# Mutating a minibinder against a DUF4189 domain-containing protein

The target is a DUF4189 domain-containing protein from Alphaproteobacteria.

Target sequence: MTLLVLLASLYVAPNAWAVGAIAIDDQMGDDEPAYGVAVGEDNKRSAKKAALRYCRQNGGSNCRFIVWFETCGAVAVSKDYYGYGYGRTKAKATADALNMCDSNECNIVSAECE

Starting binder: DIDEAFDERFGPYLSDEDRPRVRRIARYFVGQARRGELTLEELREAADVAGLGPFFENPELLEAFIQFIFSQ

Predicted structure:
């Protein structure tokens, strides 16, 4: 009478509970903007904290929270500009980030999906 | 040259402000398509880029843009 035990081991938290976040430091002086993109966090607070931590680990001293996202998030940077985007697909997130990043030198530096 | 081909095909349909924005989006997607990292369905779902709706909401321009991305 132990058949129910096997089903419990297959229960893995689905991505539907995962929260993402983006943080940016656009006060880097001569350096490109610093950024942090978090995915797979359990809640909005954890995602925001992780994105800020990643931004600081990437060299930002003035990181600020930008946005939460549910599926895909992306960041584009150039020397003096940044952009961010999010959406159901990586293509949507990256297109929005590039549209916002106001330079021909903008490149996608992060594109993460849940 | 992707930028020259883009400008010849789509330049007349874009304002001076929007042209460089759509061009760098096109260059990025051409790169993604060349590496097999972009599907047609993903590109269609990206069509509602904020501030560029007049170009991407035109179905003839959208189809031409998609064909351009996968032809380069």
């Amino acid at each position: 009478m132990t058949l129910l035990v096997l089903l419990a081991s297959l229960y893995v938290a689905p991505n539907a509970w995962a929260v993402g976040a983006i943080a940016i430091d656009d006060q880097m002086g001569d350096d490109e903007p610093a950024y942090g993109v978090a995915v797979g966090e359990d809640n909005k607070r954890s995602a925001k904290k992780a994105a800020l931590r990643y931004c600081r680990q990437n060299g930002g001293s003035n990181c600020r929270f930008i946005v939460w996202f549910e599926t895909c998030g992306a960041v584009a940077v150039s020397k003096d500009y940044y952009g961010y985007g999010y959406g159901r697909t990586k293509a949507k997130a990256t297109a929005d980030a590039l549209n916002m990043c106001d330079s021909n030198e903008c490149n996608i530096v992060s594109a993460e999906c849940e | 040259d992707i930028d020259e081909a883009f400008d010849e095909r789509f330049g007349p349909y874009l304002s001076d402000e929007d042209r460089p924005r759509v061009r760098r989006i096109a260059r990025y997607f051409v790169g993604q398509a060349r590496r097999g990292e972009l599907t047609l369905e993903e590109l269609r779902e990206a069509a509602d880029v904020a501030g560029l709706g007049p170009f991407f909401e035109n179905p003839e321009l959208l189809e031409a843009f998609i064909q351009f991305i996968f032809s380069q």

All structures and outcomes here are computed predictions, untested by experiment.

## Trial 1: R24M+E45Y

Introduced into the binder, R24M+E45Y severely compromises predicted affinity. In the parent sequence, meaning the best design so far, R24 hydrogen-bonds to the backbone of target L98 and C101, and E45 forms a salt bridge with target R88. The variant has no reliable docking, plausibly because both charges are gone. Neither mutation is kept.

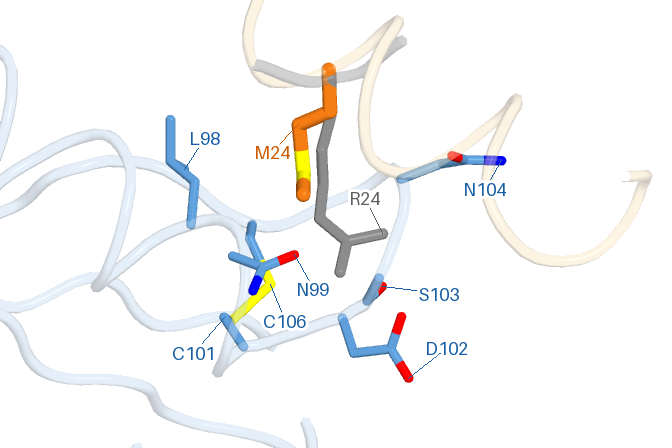
R24M near target L98, C101 and S103, with the old side chain gray, the new one orange and target residues blue. Throughout, dashed lines are the polar contacts of just the one model drawn; the text goes by what most predictions agree on, which may be fewer bonds.

## Trial 2: R24L+L52F

With R24L+L52F in place, the target is predicted to be engaged worse than by the parent sequence. Binder L24 rests against target L98 and C106 but cannot supply arginine's hydrogen bonds, while F52 loses leucine's contact with target N99. Backbone hydrogen bonds from binder D48 and A50 also disappear. The pair is dropped.

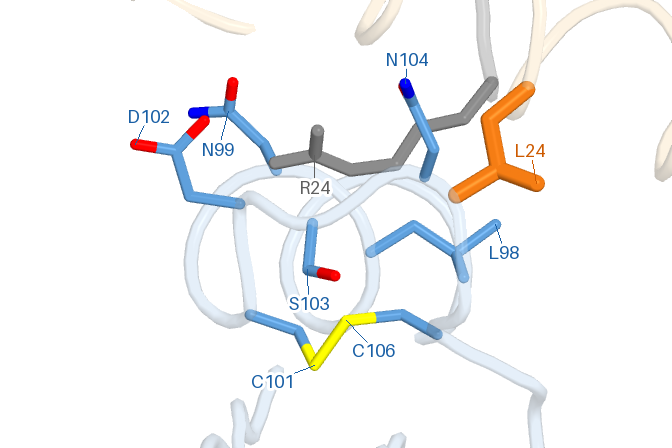
R24L near target L98, C101 and C106.

## Trial 3: R24W+I25N+F29I

Relative to the parent sequence, R24W+I25N+F29I makes the modeled interaction much weaker and is discarded. These binder helix 2 mutations remove the hydrogen-bonding arginine, put a polar group where I25 meets target N99, and shrink the side chain covering target A91 and A95. No convincing complex emerges, and their effects cannot be separated.

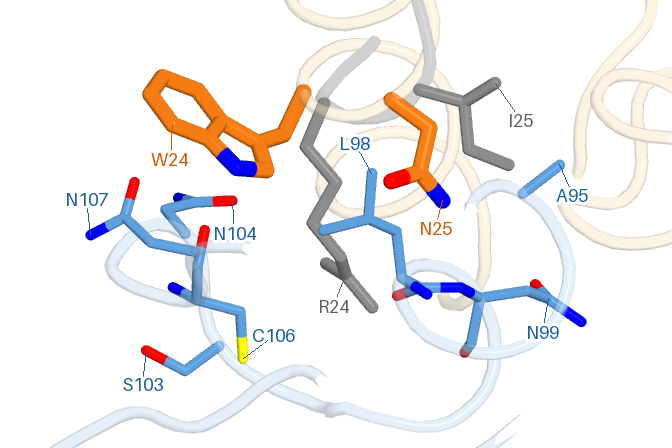
R24W+I25N overlaid on the earlier pose, near target A95, L98 and N99.

## Trial 4: A46M+L52A

When A46M+L52A is modeled, the complex is greatly destabilized, and the parent sequence stays. Binder A46, on helix 3, fits against target A91 and K92, where methionine may be too large. Shortening binder L52 may also cost its contact with target N99, though the variant's placement is uncertain.

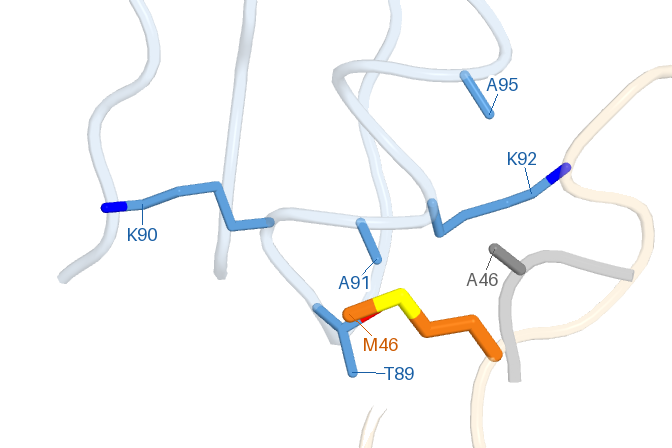
A46M overlaid on the earlier pose, near target A91 and K92.

## Trial 5: R27Q+A46Y+D48L

For R27Q+A46Y+D48L, predicted affinity declines steeply from the parent sequence. Binder R27 only grazes target N104, but tyrosine may crowd the snug site of A46, and leucine cannot replace D48's salt bridge with target K92. The variant finds no dependable position and is set aside.

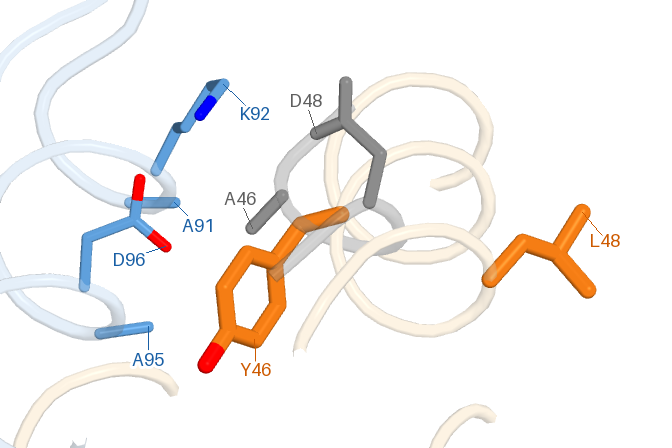
A46Y+D48L near target A91, K92 and A95.

## Trial 6: P20E+E45A

Introduced into the binder, P20E+E45A gives a much poorer predicted affinity and is not retained. Binder E20 gains a hydrogen bond to target N104, while A45 gives up the salt bridge with target R88. That loss may outweigh the gain, but neither mutation is tried alone.

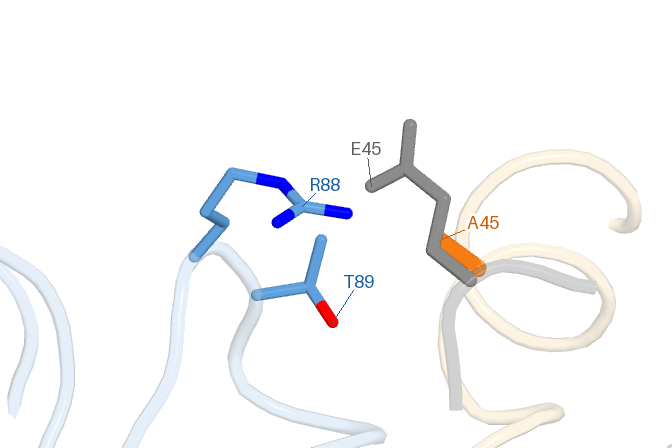
E45A near target R88 and T89.

## Trial 7: R23N+Y28S+F29M

With R23N+Y28S+F29M in place, the target is predicted to be engaged better, and this variant becomes the parent sequence. Binder position 23 makes no lasting contact before or after. S28 only skims target T94, L98 and I108, which tyrosine covered, and M29 keeps target A91 but loses A95.

Meanwhile, binder Q32 gains a hydrogen bond to target T94, and binder E37 a salt bridge with target K90. Smaller side chains may let these polar partners meet, although no single mutation can be credited.

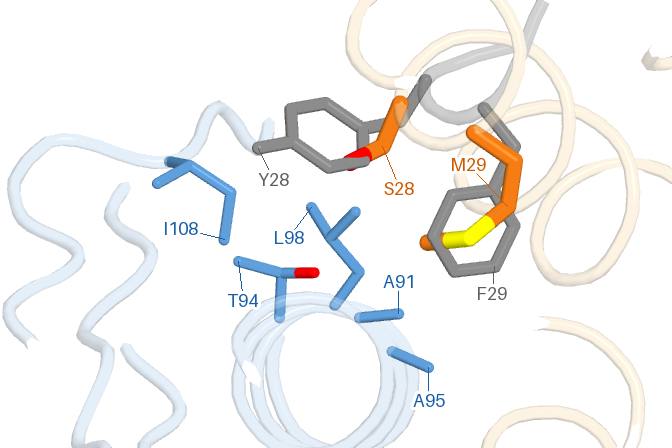
Y28S+F29M near target A91, T94, L98 and I108.

## Trial 8: A50S+L52S

Relative to the parent sequence, A50S+L52S makes the predicted interaction far weaker and is rejected. Binder position 50 loses its backbone hydrogen bond to target N99, while position 52 remains marginal. Serine has the same backbone groups as alanine, so the loss suggests a shift in this loop.

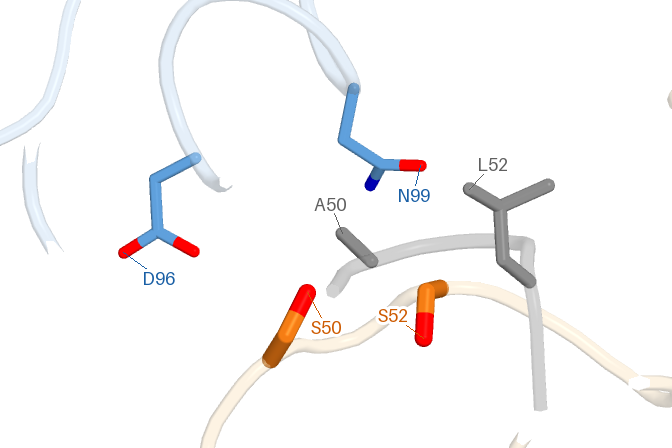
A50S+L52S near target D96 and N99, with the old binder overlaid on the new pose.

## Trial 9: E45L+A46I+D48E

When E45L+A46I+D48E is modeled, the complex is strongly destabilized, so the parent sequence stands. Leucine removes the charge paired with target R88, branched isoleucine may crowd target A91, and glutamate may disturb the loop whose backbone bonds to target K92. Without a clear docking, these remain inferences.

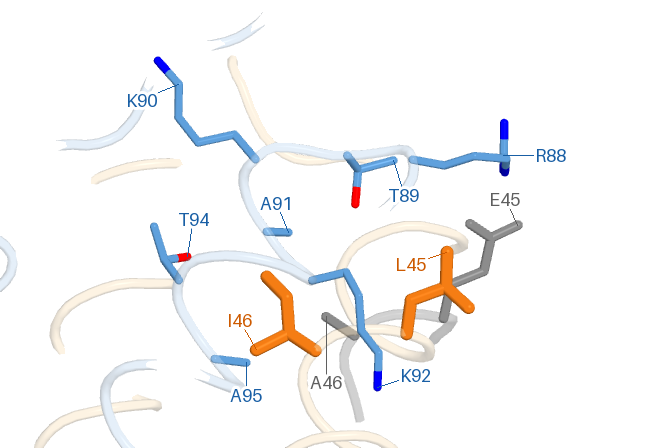
E45L+A46I overlaid on the earlier pose, near target R88, A91 and K92.

## Trial 10: I25L+S28F

For I25L+S28F, computed affinity falls far below that of the parent sequence, and both are dropped. Binder I25 lies against target A95, and S28 sits beside target T94, L98 and I108. Restoring a ring might undo the arrangement reached in trial 7. However, the starting binder accommodates tyrosine there, and this variant's geometry is unresolved, so leucine's shape may matter too.

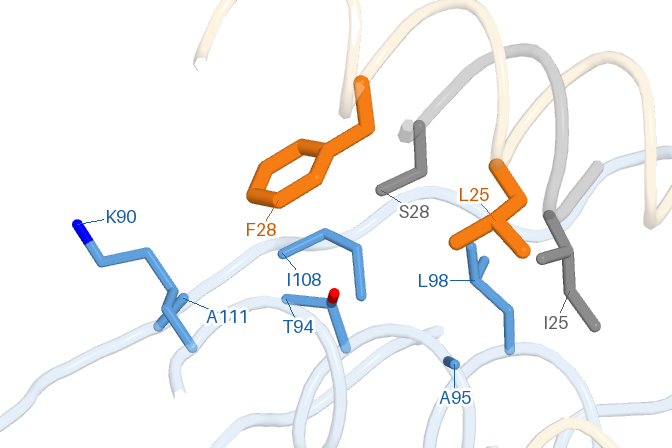
I25L+S28F near target T94, A95, L98 and I108.

## Trial 11: P20K+E37I

Introduced into the binder, P20K+E37I sharply reduces expected affinity. Binder P20 hardly reaches target N104, whereas E37 pairs with target K90, making the lost charge a plausible cause. The variant cannot be placed reliably and is discarded.

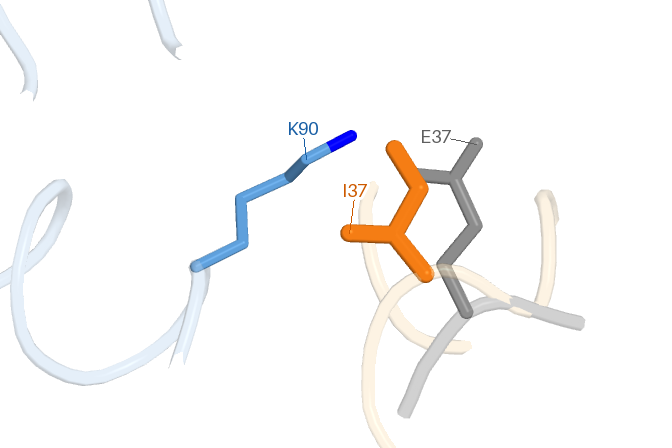
E37I overlaid on the earlier pose, near target K90.

## Trial 12: R21V+A50D

With R21V+A50D in place, modeled engagement of the target improves, and both mutations join the parent sequence. Binder V21 exchanges arginine's salt bridge with target D102 and hydrogen bond to target N99 for packing against those residues. Binder D50 preserves the backbone hydrogen bond to N99.

Nearby, binder P20 settles against target N104, and binder R24 moves its hydrogen bonds from target L98, C101 and S103 to C106 and N107. Compact valine may allow this adjustment, but its effect is not isolated from that of A50D.

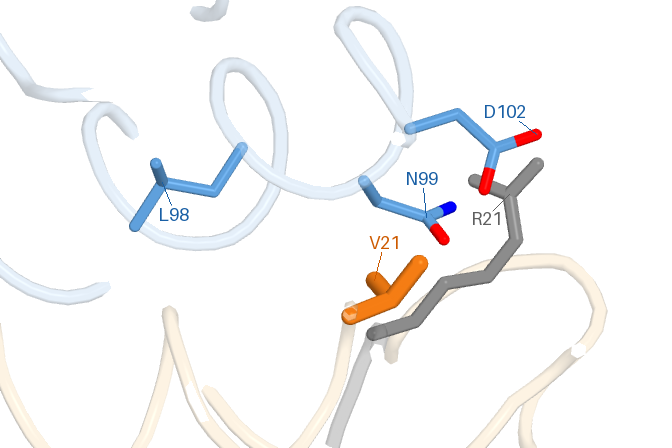
R21V near target L98, N99 and D102.

## Trial 13: V49Q+D50N

Relative to the parent sequence, V49Q+D50N makes the computed interaction much weaker and is not kept. Binder position 49 stops packing against target N99, and the loop's backbone hydrogen bonds to target K92 and N99 vanish. Valine may help seat this loop in a way that longer, polar glutamine cannot.

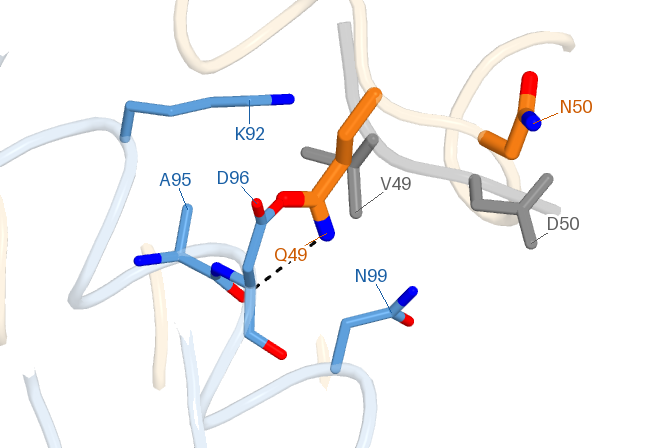
V49Q+D50N near target K92 and N99.

## Trial 14: E42M+E45Q

When E42M+E45Q is modeled, the complex is heavily destabilized, and the pair is rejected. In the parent sequence, E42 leans on target T89, while E45 now only brushes target T89 and K92. The variant docks differently, with M42 at target Y84 and M100, and Q45 around target W68. The glutamates may help orient helix 3 even without a persistent salt bridge.

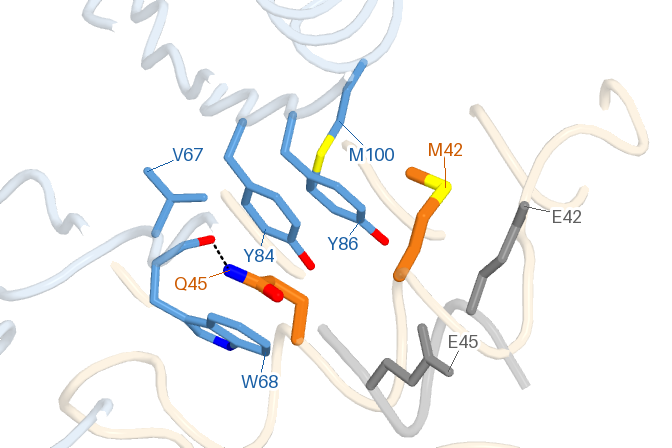
E42M+E45Q near target W68, Y84 and M100, with the old binder overlaid on the new pose.

## Trial 15: Q32G+E37H+E42Y

For Q32G+E37H+E42Y, predicted affinity shows a large decline, leaving the parent sequence unchanged. The binder loses Q32's hydrogen bonds to target A91 and T94 and E37's salt bridge with target K90. It repositions, bringing H37 to target N99 and Y42 to target W68 and Y84, but these contacts apparently do not compensate.

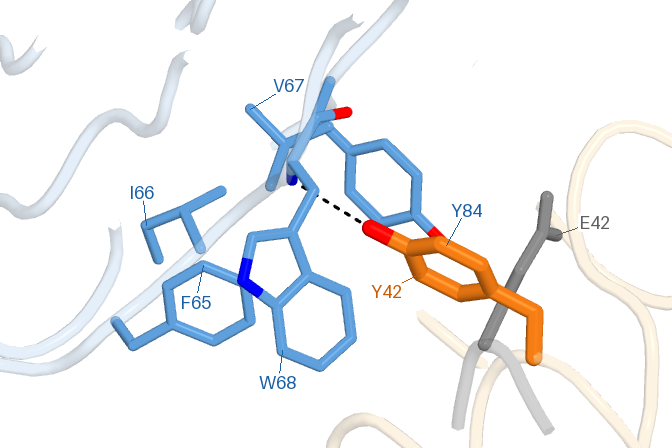
E42Y near target W68 and Y84, with the old binder overlaid on the new pose.

## Trial 16: E17K+S28A+L52V

Introduced into the binder, E17K+S28A+L52V badly compromises predicted affinity and is dropped. The replaced residues touch the target only lightly, near D102, L98 and N99 respectively, yet no credible docking remains. The contacts do not explain so large an effect.

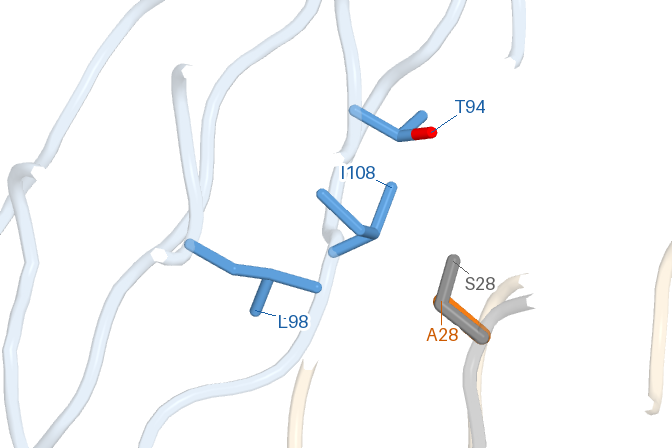
S28A overlaid on the earlier pose, near target T94, L98 and I108.

## Trial 17: E37K+D48S

With E37K+D48S in place, the target is predicted to be engaged far worse than by the parent sequence. Binder K37 would likely repel target K90, and S48 may unsettle the backbone hydrogen bond to target K92. The variant lacks a well-defined binding mode and is not carried forward.

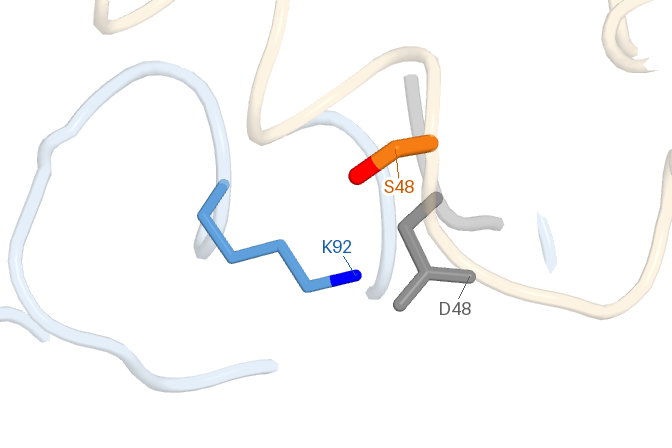
D48S overlaid on the earlier pose, near target K92.

## What this target wants from a binder

The best design comes from trial 12 and carries R21V+R23N+Y28S+F29M+A50D. It is predicted to bind far better than the start, with a confidently modeled interface.

Final binder: DIDEAFDERFGPYLSDEDRPVVNRIARSMVGQARRGELTLEELREAADVDGLGPFFENPELLEAFIQFIFSQ

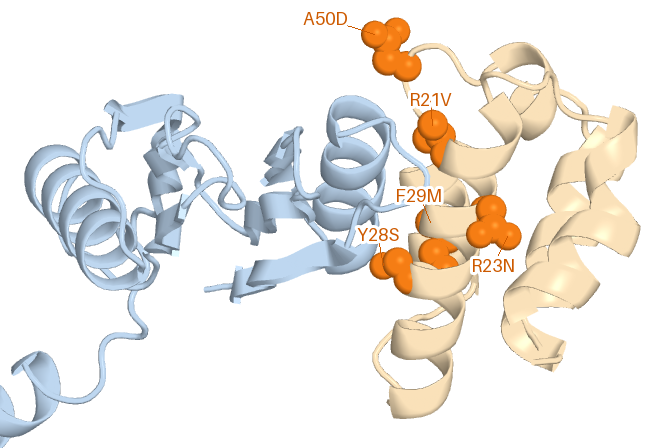
The final complex, with the target pale blue, the binder pale orange and side chains that differ from the start as orange spheres.

Because mutations always come in groups, preferences at single positions are inferred. On binder helix 2, the predictions favor compact hydrophobic residues at 21 and 25, against target A95, L98 and N99, and arginine at 24 to hydrogen-bond with target C106 and N107. They favor serine and methionine over the aromatic pair at binder 28 and 29, with Q32 bonding to target A91 and T94.

They also favor glutamate at binder 37, opposite target K90, glutamates at 42 and 45, and a small alanine at 46. The binder loop D48, V49 and D50 completes the interface through valine packing and backbone hydrogen bonds to target K92 and N99.

The predictions disfavor combinations that replace binder R24, enlarge A46, remove those acidic charges or put a polar side chain at 49.